# Nanobody replacements against a putative hydrogenase-specific protease

The target is a putative hydrogenase-specific protease from Synergistales.

Target sequence: MNVIVLGYGNPFRTDDGVGPVGAEAIVQWLEDEGHEVTTWIGQQLLPEVVLELEGKDLAIFVDASVEQYPECFRICEVLPSADLDGLNLHTCTPGWIMHLAMQMNVNVPKMIMITISGANFDFGDSLSKLCLERMNNALESFKKYFAHIF

Starting nanobody, numbered sequentially along the chain: QLQLQESGPGLVKPSETLSLTCTVSGGSVFSAIYFWSWIRQPPGKGLEWIGHILAGVLTWYNPSLKNRVTISVDTSKNQFSLKLSSVTAADTAVYYCARADFGTRKITSRGQGTLVTVSS

A model of the two together, with the target as the first chain:
């Protein structure tokens, strides 16, 4: 498959850097499985990401969250989100990117979001040990998810 | 202040494993913003990238070397290491450990280097 993996977060906020690192781990695994992979790394999603979706079979978004999920990560299919209900418009989300792509008549691939619960968001440029463990668990769960879907 | 110091044997016999360690001061081998890298310069030739490690867990290797190279970290000593197996005279070089910026992929600092000679 032709896959794009998008990792984002502020690498100077400790576990907010897990998006970029986790994305590289996903890319490495997908390439080892024989897929063609494009890597996108940034501090935050931007509207121009829509252009990177063209010609892709799958887009995978990797990010940190302050939310403490029951498994300390969440893997889900992205659905379009046109309605923010007064939510701020300063933050691009994968759902909003999908909505924008549909409005622009860009062929939208399947989009998957991997969110990892961070344990520490203070200033720092190294992932916490706990967040590294959560990232590894998320990666192993993603491999099973990927095999189930594809 | 960041300091990088290579250590290991200066002489290795053909077919054996070259083993080097880099001790890092003023930074973390678990950094999410820097690659911790090994490079080398054979006599009379340019610099050759060997490989690097990110966040203490992800490794990338030069395709020409990947079946012979391993890069790892020692969590207790803030060190990262190079092992290069099945060496020949072509592996004689000055070996450097280095730090590269994750975003730009450019080396921003390196150690003073250590000569490793492969000879009987």
């Amino acid at each position: 498959m032709n896959v794009i993996v998008l990792g984002y977060g502020n690498p100077f906020r400790t576990d907010d850097g897990v998006g970029p690192v986790g994305a590289e781990a996903i890319v490495q695994w997908l390439e080892d499985e024989g897929h063609e992979v494009t890597t996108w790394i940034g501090q935050q999603l931007l509207p121009e990401v829509v252009l990177e979706l063209e010609g892709k079979d799958l887009a995978i978004f990797v990010d940190a969250s302050v939310e403490q999920y029951p498994e300390c990560f969440r893997i889900c299919e992205v659905l379009p989100s046109a309605d923010l209900d007064g939510l701020n418009l300063h933050t691009c989300t994968p759902g909003w990117i999908m909505h924008l792509a549909m409005q622009m008549n860009v062929n939208v691939p399947k989009m998957i979001m991997i969110t990892i619960s961070g344990a520490n968001f203070d200033f720092g440029d190294s992932l916490s040990k706990l967040c590294l463990e959560r990232m590894n668990n998320a990666l192993e769960s993603f491999k099973k998810y990927f095999a189930h879907i594809f | 202040q960041l300091q990088l110091q290579e250590s290991g044997p200066g002489l290795v016999k053909p077919s054996e494993t070259l083993s080097l360690t880099c001790t890092v001061s003023g930074g973390s081998v678990f950094s999410a913003i820097y690659f911790w890298s090994w490079i080398r310069q054979p006599p009379g030739k340019g610099l050759e990238w060997i490989g690097h490690i990110l966040a203490g867990v992800l490794t990338w290797y030069n395709p020409s070397l990947k079946n012979r190279v391993t890069i790892s970290v020692d969590t207790s000593k803030n060190q990262f290491s190079l092992k290069l197996s099945s060496v020949t005279a072509a592996d004689t070089a000055v070996y450097y450990c280095a730090r590269a910026d994750f975003g730009t992929r450019k080396i921003t600092s390196r150690g003073q280097g250590t000569l490793v000679t492969v000879s009987s």

All structures and outcomes here are computed predictions about the binding interface, not measurements.

## Round 1: A32R

Problem: The nanobody's Ala32, in CDR1, makes a backbone-to-backbone hydrogen bond with target Asp125. What happens when arginine replaces it?

Solution: Predicted affinity decreases sharply, and the starting sequence remains the working design. No reliable bound arrangement emerges. With the backbones so close, there is probably no room for a long, charged side chain.

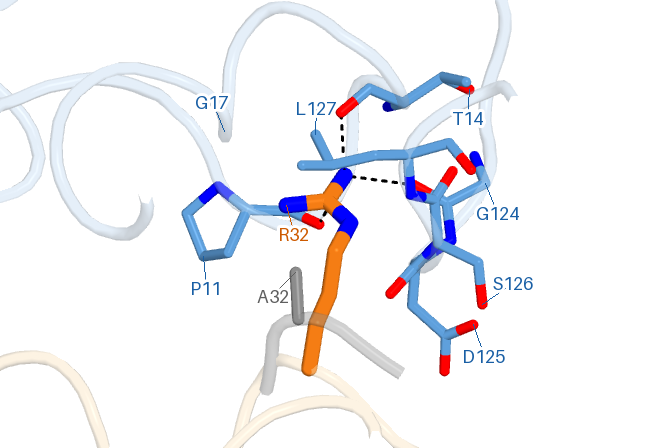
A32R near target Asp125 and Leu127, with the old side chain gray, the new one orange and target residues blue. In every panel, a dashed line is a polar contact in that particular model; only those that persist from model to model count as bonds in the text.

## Round 2: I33F

Problem: Ile33 in CDR1 rests against target Pro11, Phe12 and Asp125. How does phenylalanine fare there?

Solution: The replacement is predicted to be strongly deleterious, so Ile33 stays. The nanobody cannot be placed with confidence, perhaps because a rigid ring is too bulky for these target loops.

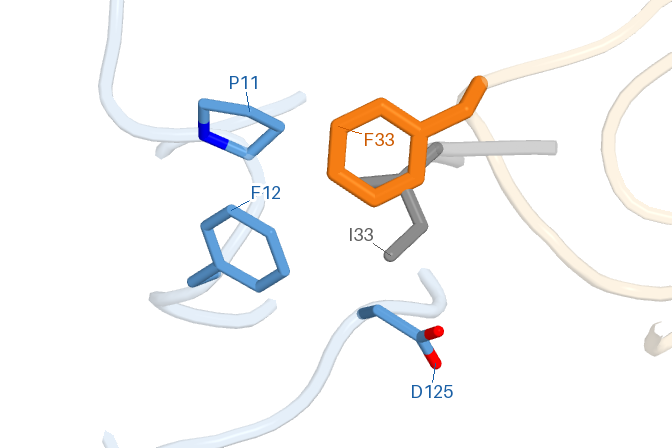
I33F beside target Pro11, Phe12 and Asp125.

## Round 3: S31I

Problem: Ser31 in CDR1 only grazes target Asp125 and Ser126. What does isoleucine do here?

Solution: The modelled interaction gets much weaker, and serine is retained. The variant has no dependable pose. A branched hydrocarbon may be a poor neighbour for this polar loop.

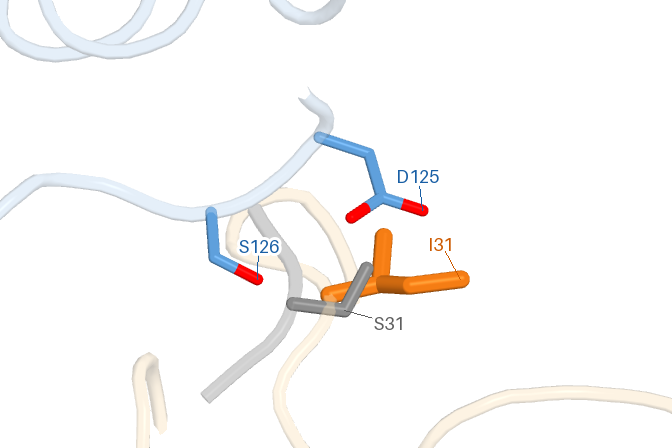
S31I beside target Asp125 and Ser126.

## Round 4: R105N

Problem: Arg105 in CDR3 forms a salt bridge with Glu24 on a target helix. What follows from switching to asparagine?

Solution: The replacement is predicted to be roughly neutral and is not carried forward. Asn105 makes no consistent target contact, which suggests that the salt bridge contributes little overall.

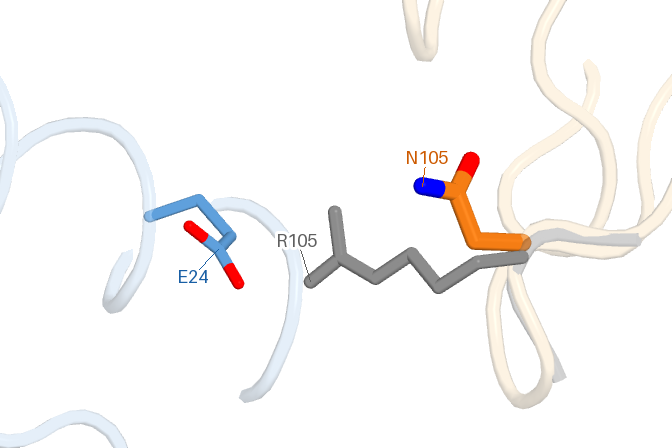
R105N near target Glu24.

## Round 5: I33A and W60R

Problem: Ile33 contacts target Pro11, Phe12 and Asp125, while Trp60 in CDR2 lies against target Glu24. What if they become alanine and arginine, respectively?

Solution: Predicted affinity increases greatly, and both replacements enter the working design. Ala33 still meets Pro11 and Phe12. Arg60 lies along target Gln28 and forms a salt bridge with target Glu31. Elsewhere, the nanobody's Ser31 settles against Asp125 and its Leu54 against Glu24. Less bulk at 33 may ease the fit while a positive charge suits the acidic helix, but their shares cannot be separated.

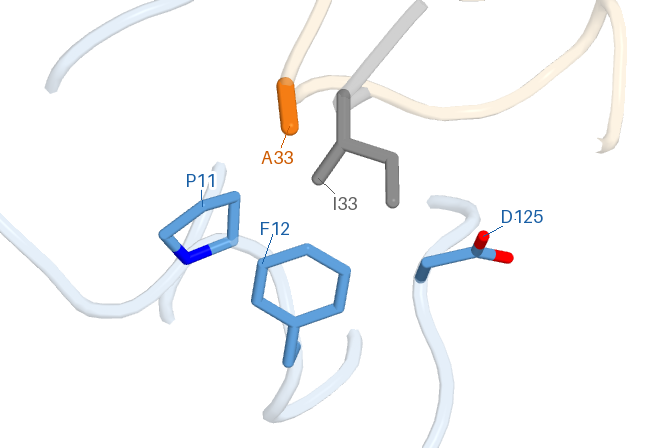
I33A beside target Pro11, Phe12 and Asp125.

## Round 6: L58I

Problem: Leu58 in CDR2 sits against Glu24 and Ala25 of the target helix. Does swapping it for its isomer, isoleucine, matter?

Solution: The modelled interaction gets weaker, so leucine stays. Ile58 touches the same two residues, but the nanobody's Arg60 loses its packing against target Gln28. Branching nearer the backbone may shift how CDR2 meets the helix.

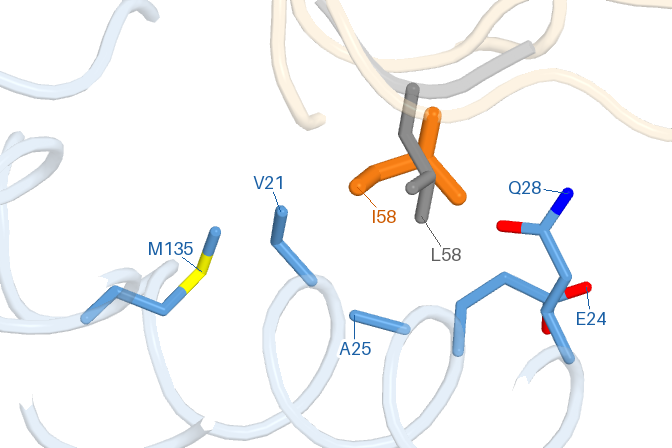
L58I near target Glu24, Ala25 and Gln28.

## Round 7: R60M

Problem: The nanobody's Arg60 contacts target Gln28 and pairs with target Glu31. How does methionine compare?

Solution: Predicted affinity decreases steeply, and arginine is kept. No convincing complex is obtained. Methionine is also long and flexible but cannot form a salt bridge, so the charge probably matters.

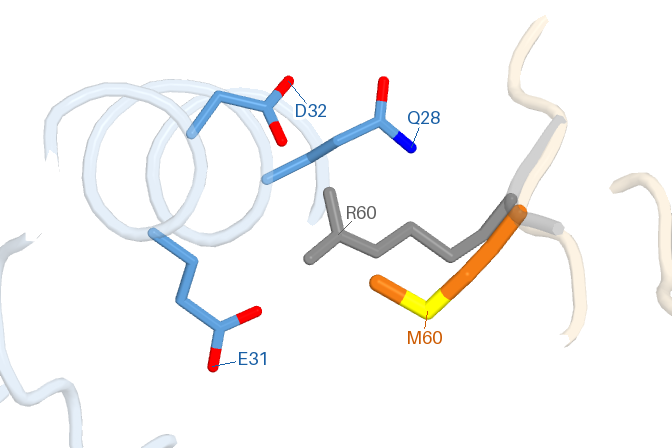
R60M near target Gln28, Glu31 and Asp32.

## Round 8: S28N and S31Y

Problem: In CDR1, Ser28 brushes target Asp125 and Ser126, and Ser31 rests on Asp125. What comes of asparagine at 28 with tyrosine at 31?

Solution: The pair is predicted to be highly deleterious, and both serines remain. The binding position becomes uncertain. Crowding at 31 would agree with round 3, although Asn28 could also contribute.

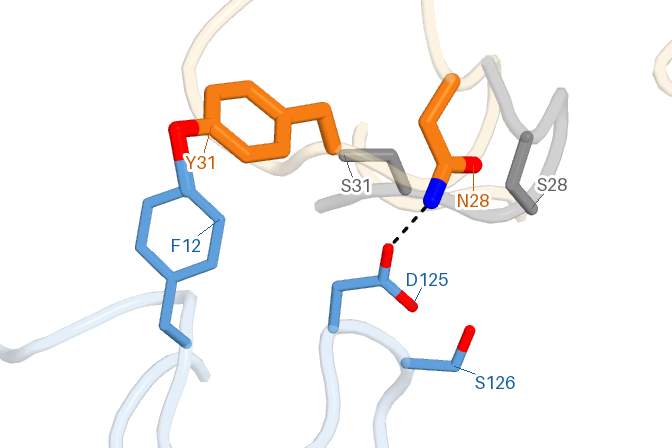
S28N and S31Y beside target Asp125 and Ser126.

## Round 9: S31K and F102A

Problem: Ser31 touches target Asp125, and Phe102 in CDR3 covers target Pro20, Val21, Glu24 and Ile41. What if they become lysine and alanine, respectively?

Solution: The modelled interaction gets far weaker, and neither replacement is kept. There is no trustworthy pose to inspect. Lysine may crowd the target loop, alanine may leave a hydrophobic patch uncovered, or both.

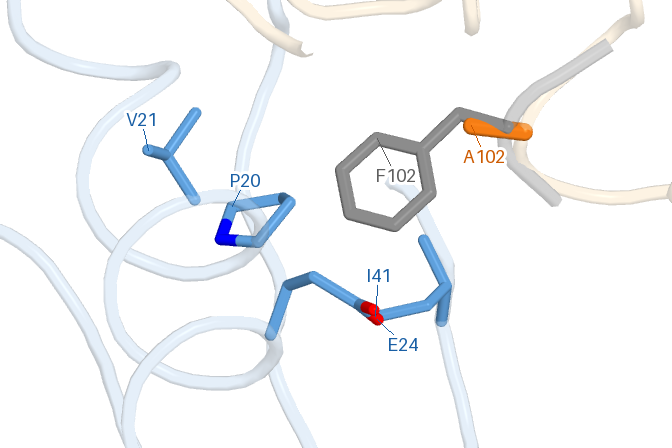
F102A laid onto the earlier design's pose, with target Pro20, Val21, Glu24 and Ile41.

## Round 10: A55F

Problem: Ala55 in CDR2 nestles against target Val21. What is the effect of phenylalanine?

Solution: A large decrease in predicted affinity leaves alanine in place. The nanobody finds no well-defined position, suggesting that the space beside Val21 takes a methyl group but not a ring.

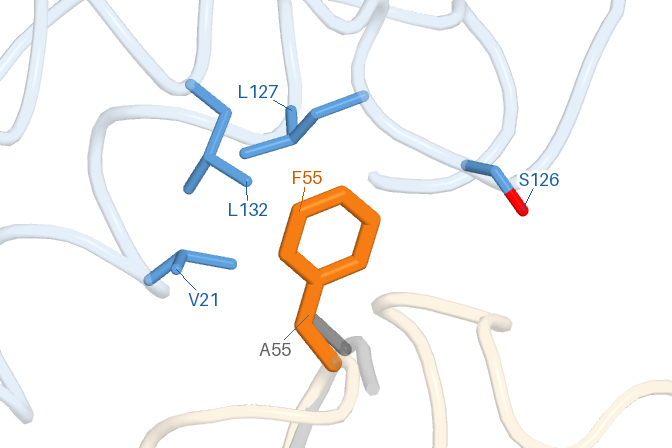
A55F near target Val21, Leu127 and Leu132.

## Round 11: S28T and F30N

Problem: Ser28 and Phe30 in CDR1 both make only glancing contact with target Asp125 and Ser126. How do threonine at 28 and asparagine at 30 perform?

Solution: Predicted affinity is about the same, and the working design is unchanged. Thr28 hydrogen-bonds to Asp125 and Asn30 to Ser126. These bonds may only repay the cost of taking polar groups out of water.

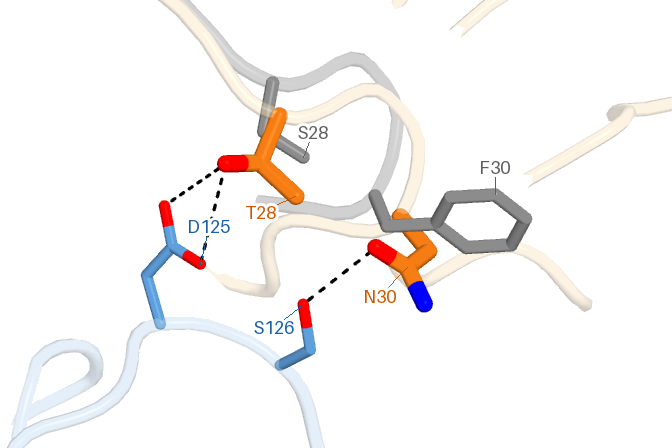
S28T and F30N beside target Asp125 and Ser126.

## Round 12: F30T

Problem: The nanobody's Phe30 still just skims target Asp125 and Ser126. What does threonine do in its place?

Solution: The modelled interaction gets stronger, and Thr30 joins the working design. It hydrogen-bonds to Ser126, although neighbouring Ser31 stops packing against Asp125. Asn30 also bonds to Ser126 in the neutral pair of round 11, so threonine's advantage may lie in its compact, branched shape.

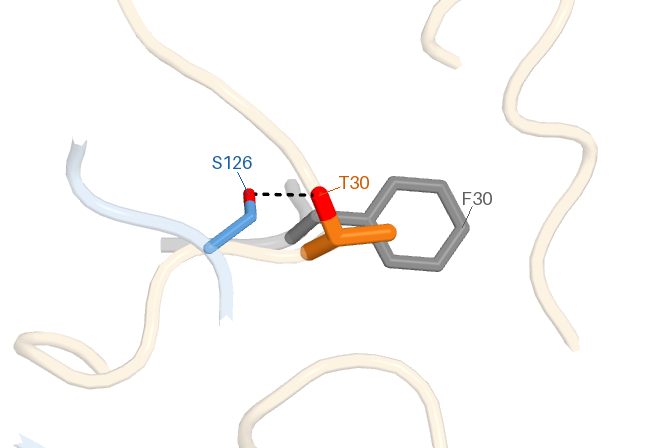
F30T beside target Ser126.

## Round 13: A32Y and R60I

Problem: The nanobody's Ala32 bonds to the backbone of target Asp125, and its Arg60 engages target Gln28 and Glu31. What happens with tyrosine at 32 and isoleucine at 60?

Solution: Together they are predicted to be severely deleterious and are dropped. No credible pose results. Both positions suffer in earlier single replacements, so bulk at 32 and lost charge at 60 are each plausible causes.

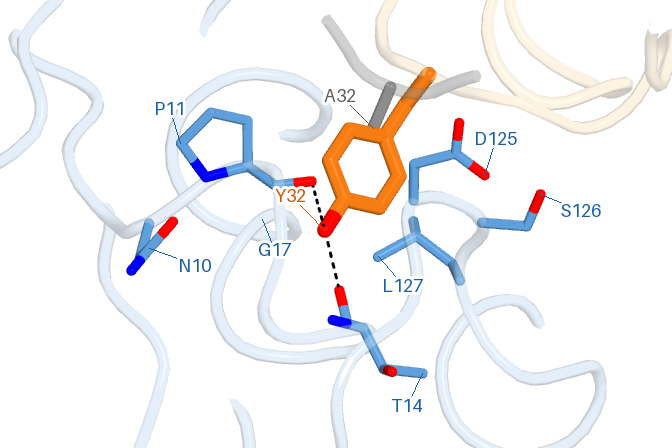
A32Y near target Pro11, Asp125 and Leu127.

## Round 14: A55I and L58D

Problem: In CDR2, Ala55 touches target Val21, and Leu58 lies across target Glu24, Ala25 and Gln28. What if they become isoleucine and aspartate, respectively?

Solution: Predicted affinity decreases greatly, so neither is adopted. The complex cannot be modelled confidently. Isoleucine may overfill a small space, and aspartate could repel Glu24, but this round isolates neither effect.

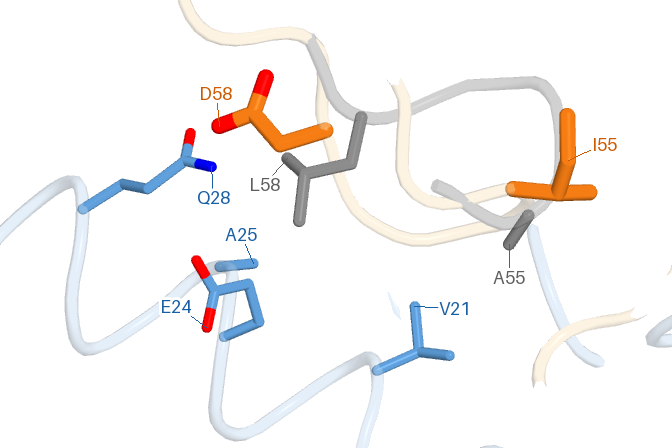
A55I and L58D laid onto the earlier design's pose, with target Val21, Glu24, Ala25 and Gln28.

## Round 15: F102L

Problem: Phe102 in CDR3 spans the target's helical Pro20, Val21 and Glu24 and its strand residue Ile41. How does leucine compare?

Solution: The replacement is predicted to be beneficial and is carried forward. Leu102 keeps only Pro20 and Glu24. In CDR1, Ala32 gains contact with target Leu127, while Ser31 loses a hydrogen bond to target Asp125. A smaller hydrophobic side chain may let the whole nanobody seat more comfortably.

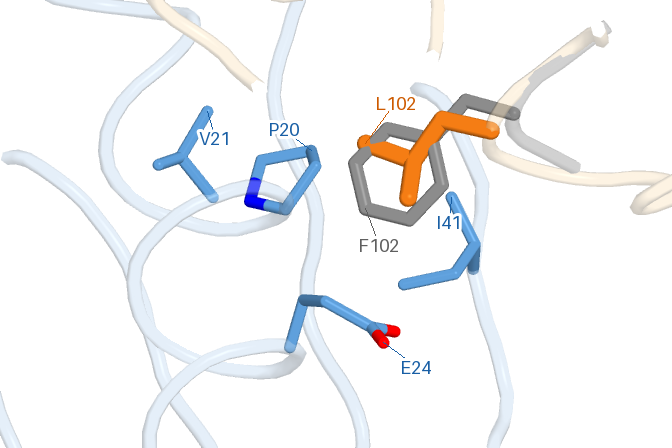
F102L near target Pro20, Val21, Glu24 and Ile41.

## Round 16: A32G

Problem: The nanobody's Ala32 now leans on target Leu127 besides bonding to the backbone of target Asp125. What does glycine change?

Solution: The modelled interaction gets weaker, and alanine stays. Gly32 keeps the hydrogen bond but loses Leu127. Alanine's methyl group probably supplies useful packing and may also steady the loop.

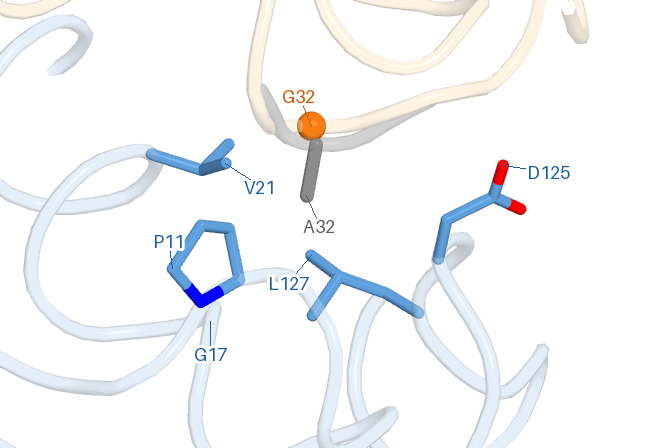
A32G near target Asp125 and Leu127.

## Round 17: T30S

Problem: Thr30 in CDR1 hydrogen-bonds to target Ser126 through both backbone and side chain. What is the result with serine?

Solution: Predicted affinity decreases, so threonine is retained. Ser30 keeps only the backbone bond despite having a hydroxyl group. Threonine's extra methyl may help hold that group toward Ser126.

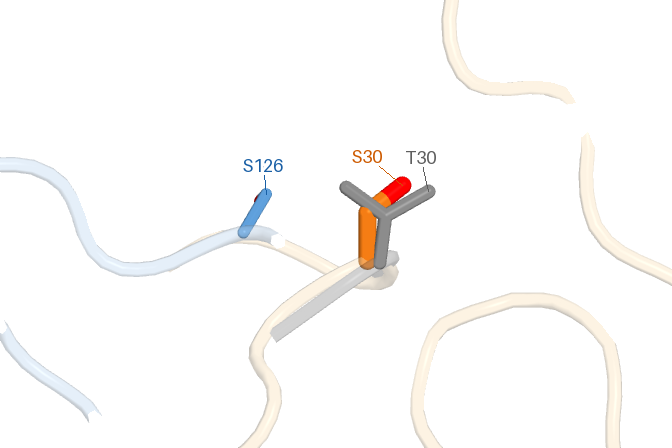
T30S beside target Ser126.

## Round 18: L102Y

Problem: Leu102 in CDR3 rests on target Pro20 and Glu24. How does tyrosine fare?

Solution: The replacement is predicted to be strongly deleterious, and leucine remains. Tyr102 hydrogen-bonds to the Pro20 backbone and touches Pro20 and target Ile41. The nanobody's Ser31 gains a hydrogen bond to target Asp125 and its Arg60 a salt bridge with Glu24, while its Ala32 loses target Leu127. These contacts do not explain so large a loss, though an aromatic ring may again disturb the seating.

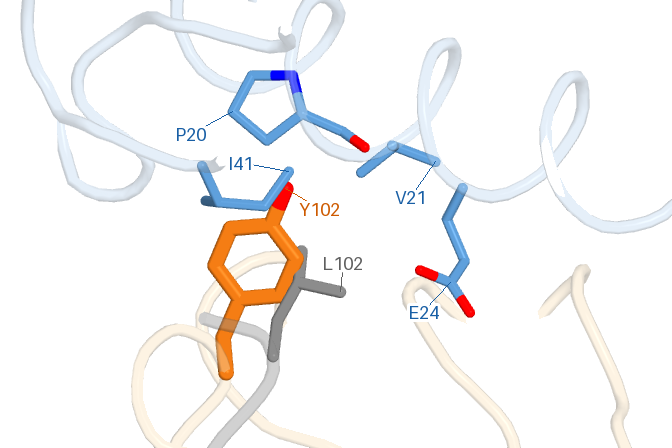
L102Y near target Pro20, Val21, Glu24 and Ile41.

## The design with F30T, I33A, W60R and F102L

The best variant overall is the working design from round 15. Its predicted affinity is far higher than that of the starting nanobody, and its interface is modelled with confidence.

Final sequence: QLQLQESGPGLVKPSETLSLTCTVSGGSVTSAAYFWSWIRQPPGKGLEWIGHILAGVLTRYNPSLKNRVTISVDTSKNQFSLKLSSVTAADTAVYYCARADLGTRKITSRGQGTLVTVSS

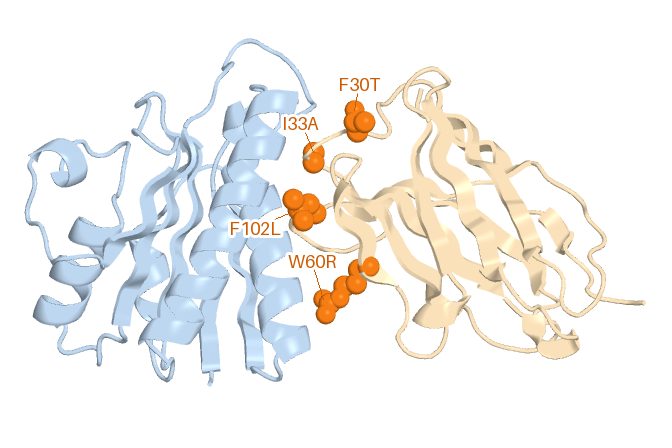
The whole final complex, with the target pale blue, the nanobody pale orange and the side chains that differ from the start as orange spheres.

## What this target wants from a binder

Against the target's loops, the predictions favor compact CDR1 side chains: threonine at 30 to bond with Ser126, alanine at 32 to meet the Asp125 backbone and Leu127, and alanine at 33 beside Pro11 and Phe12, though that alanine is introduced only alongside Arg60.

Along the target helix, they favor alanine at binder position 55 against Val21, leucine at 58 over Glu24 and Ala25, and leucine at 102 on Pro20 and Glu24. Arginine at 60 complements the target's Glu31 and Asp32, whereas the salt bridge from binder Arg105 appears dispensable. Binder Phe35, Leu54, Val57 and Thr59 also make contacts but are untested.

The predictions disfavor bulky side chains at binder positions 31, 32, 33 and 55, aromatic rings at 102, and loss of the charge at 60. They also disfavor trimming too far, since removing a single methyl group at 30 or 32 weakens the modelled interaction.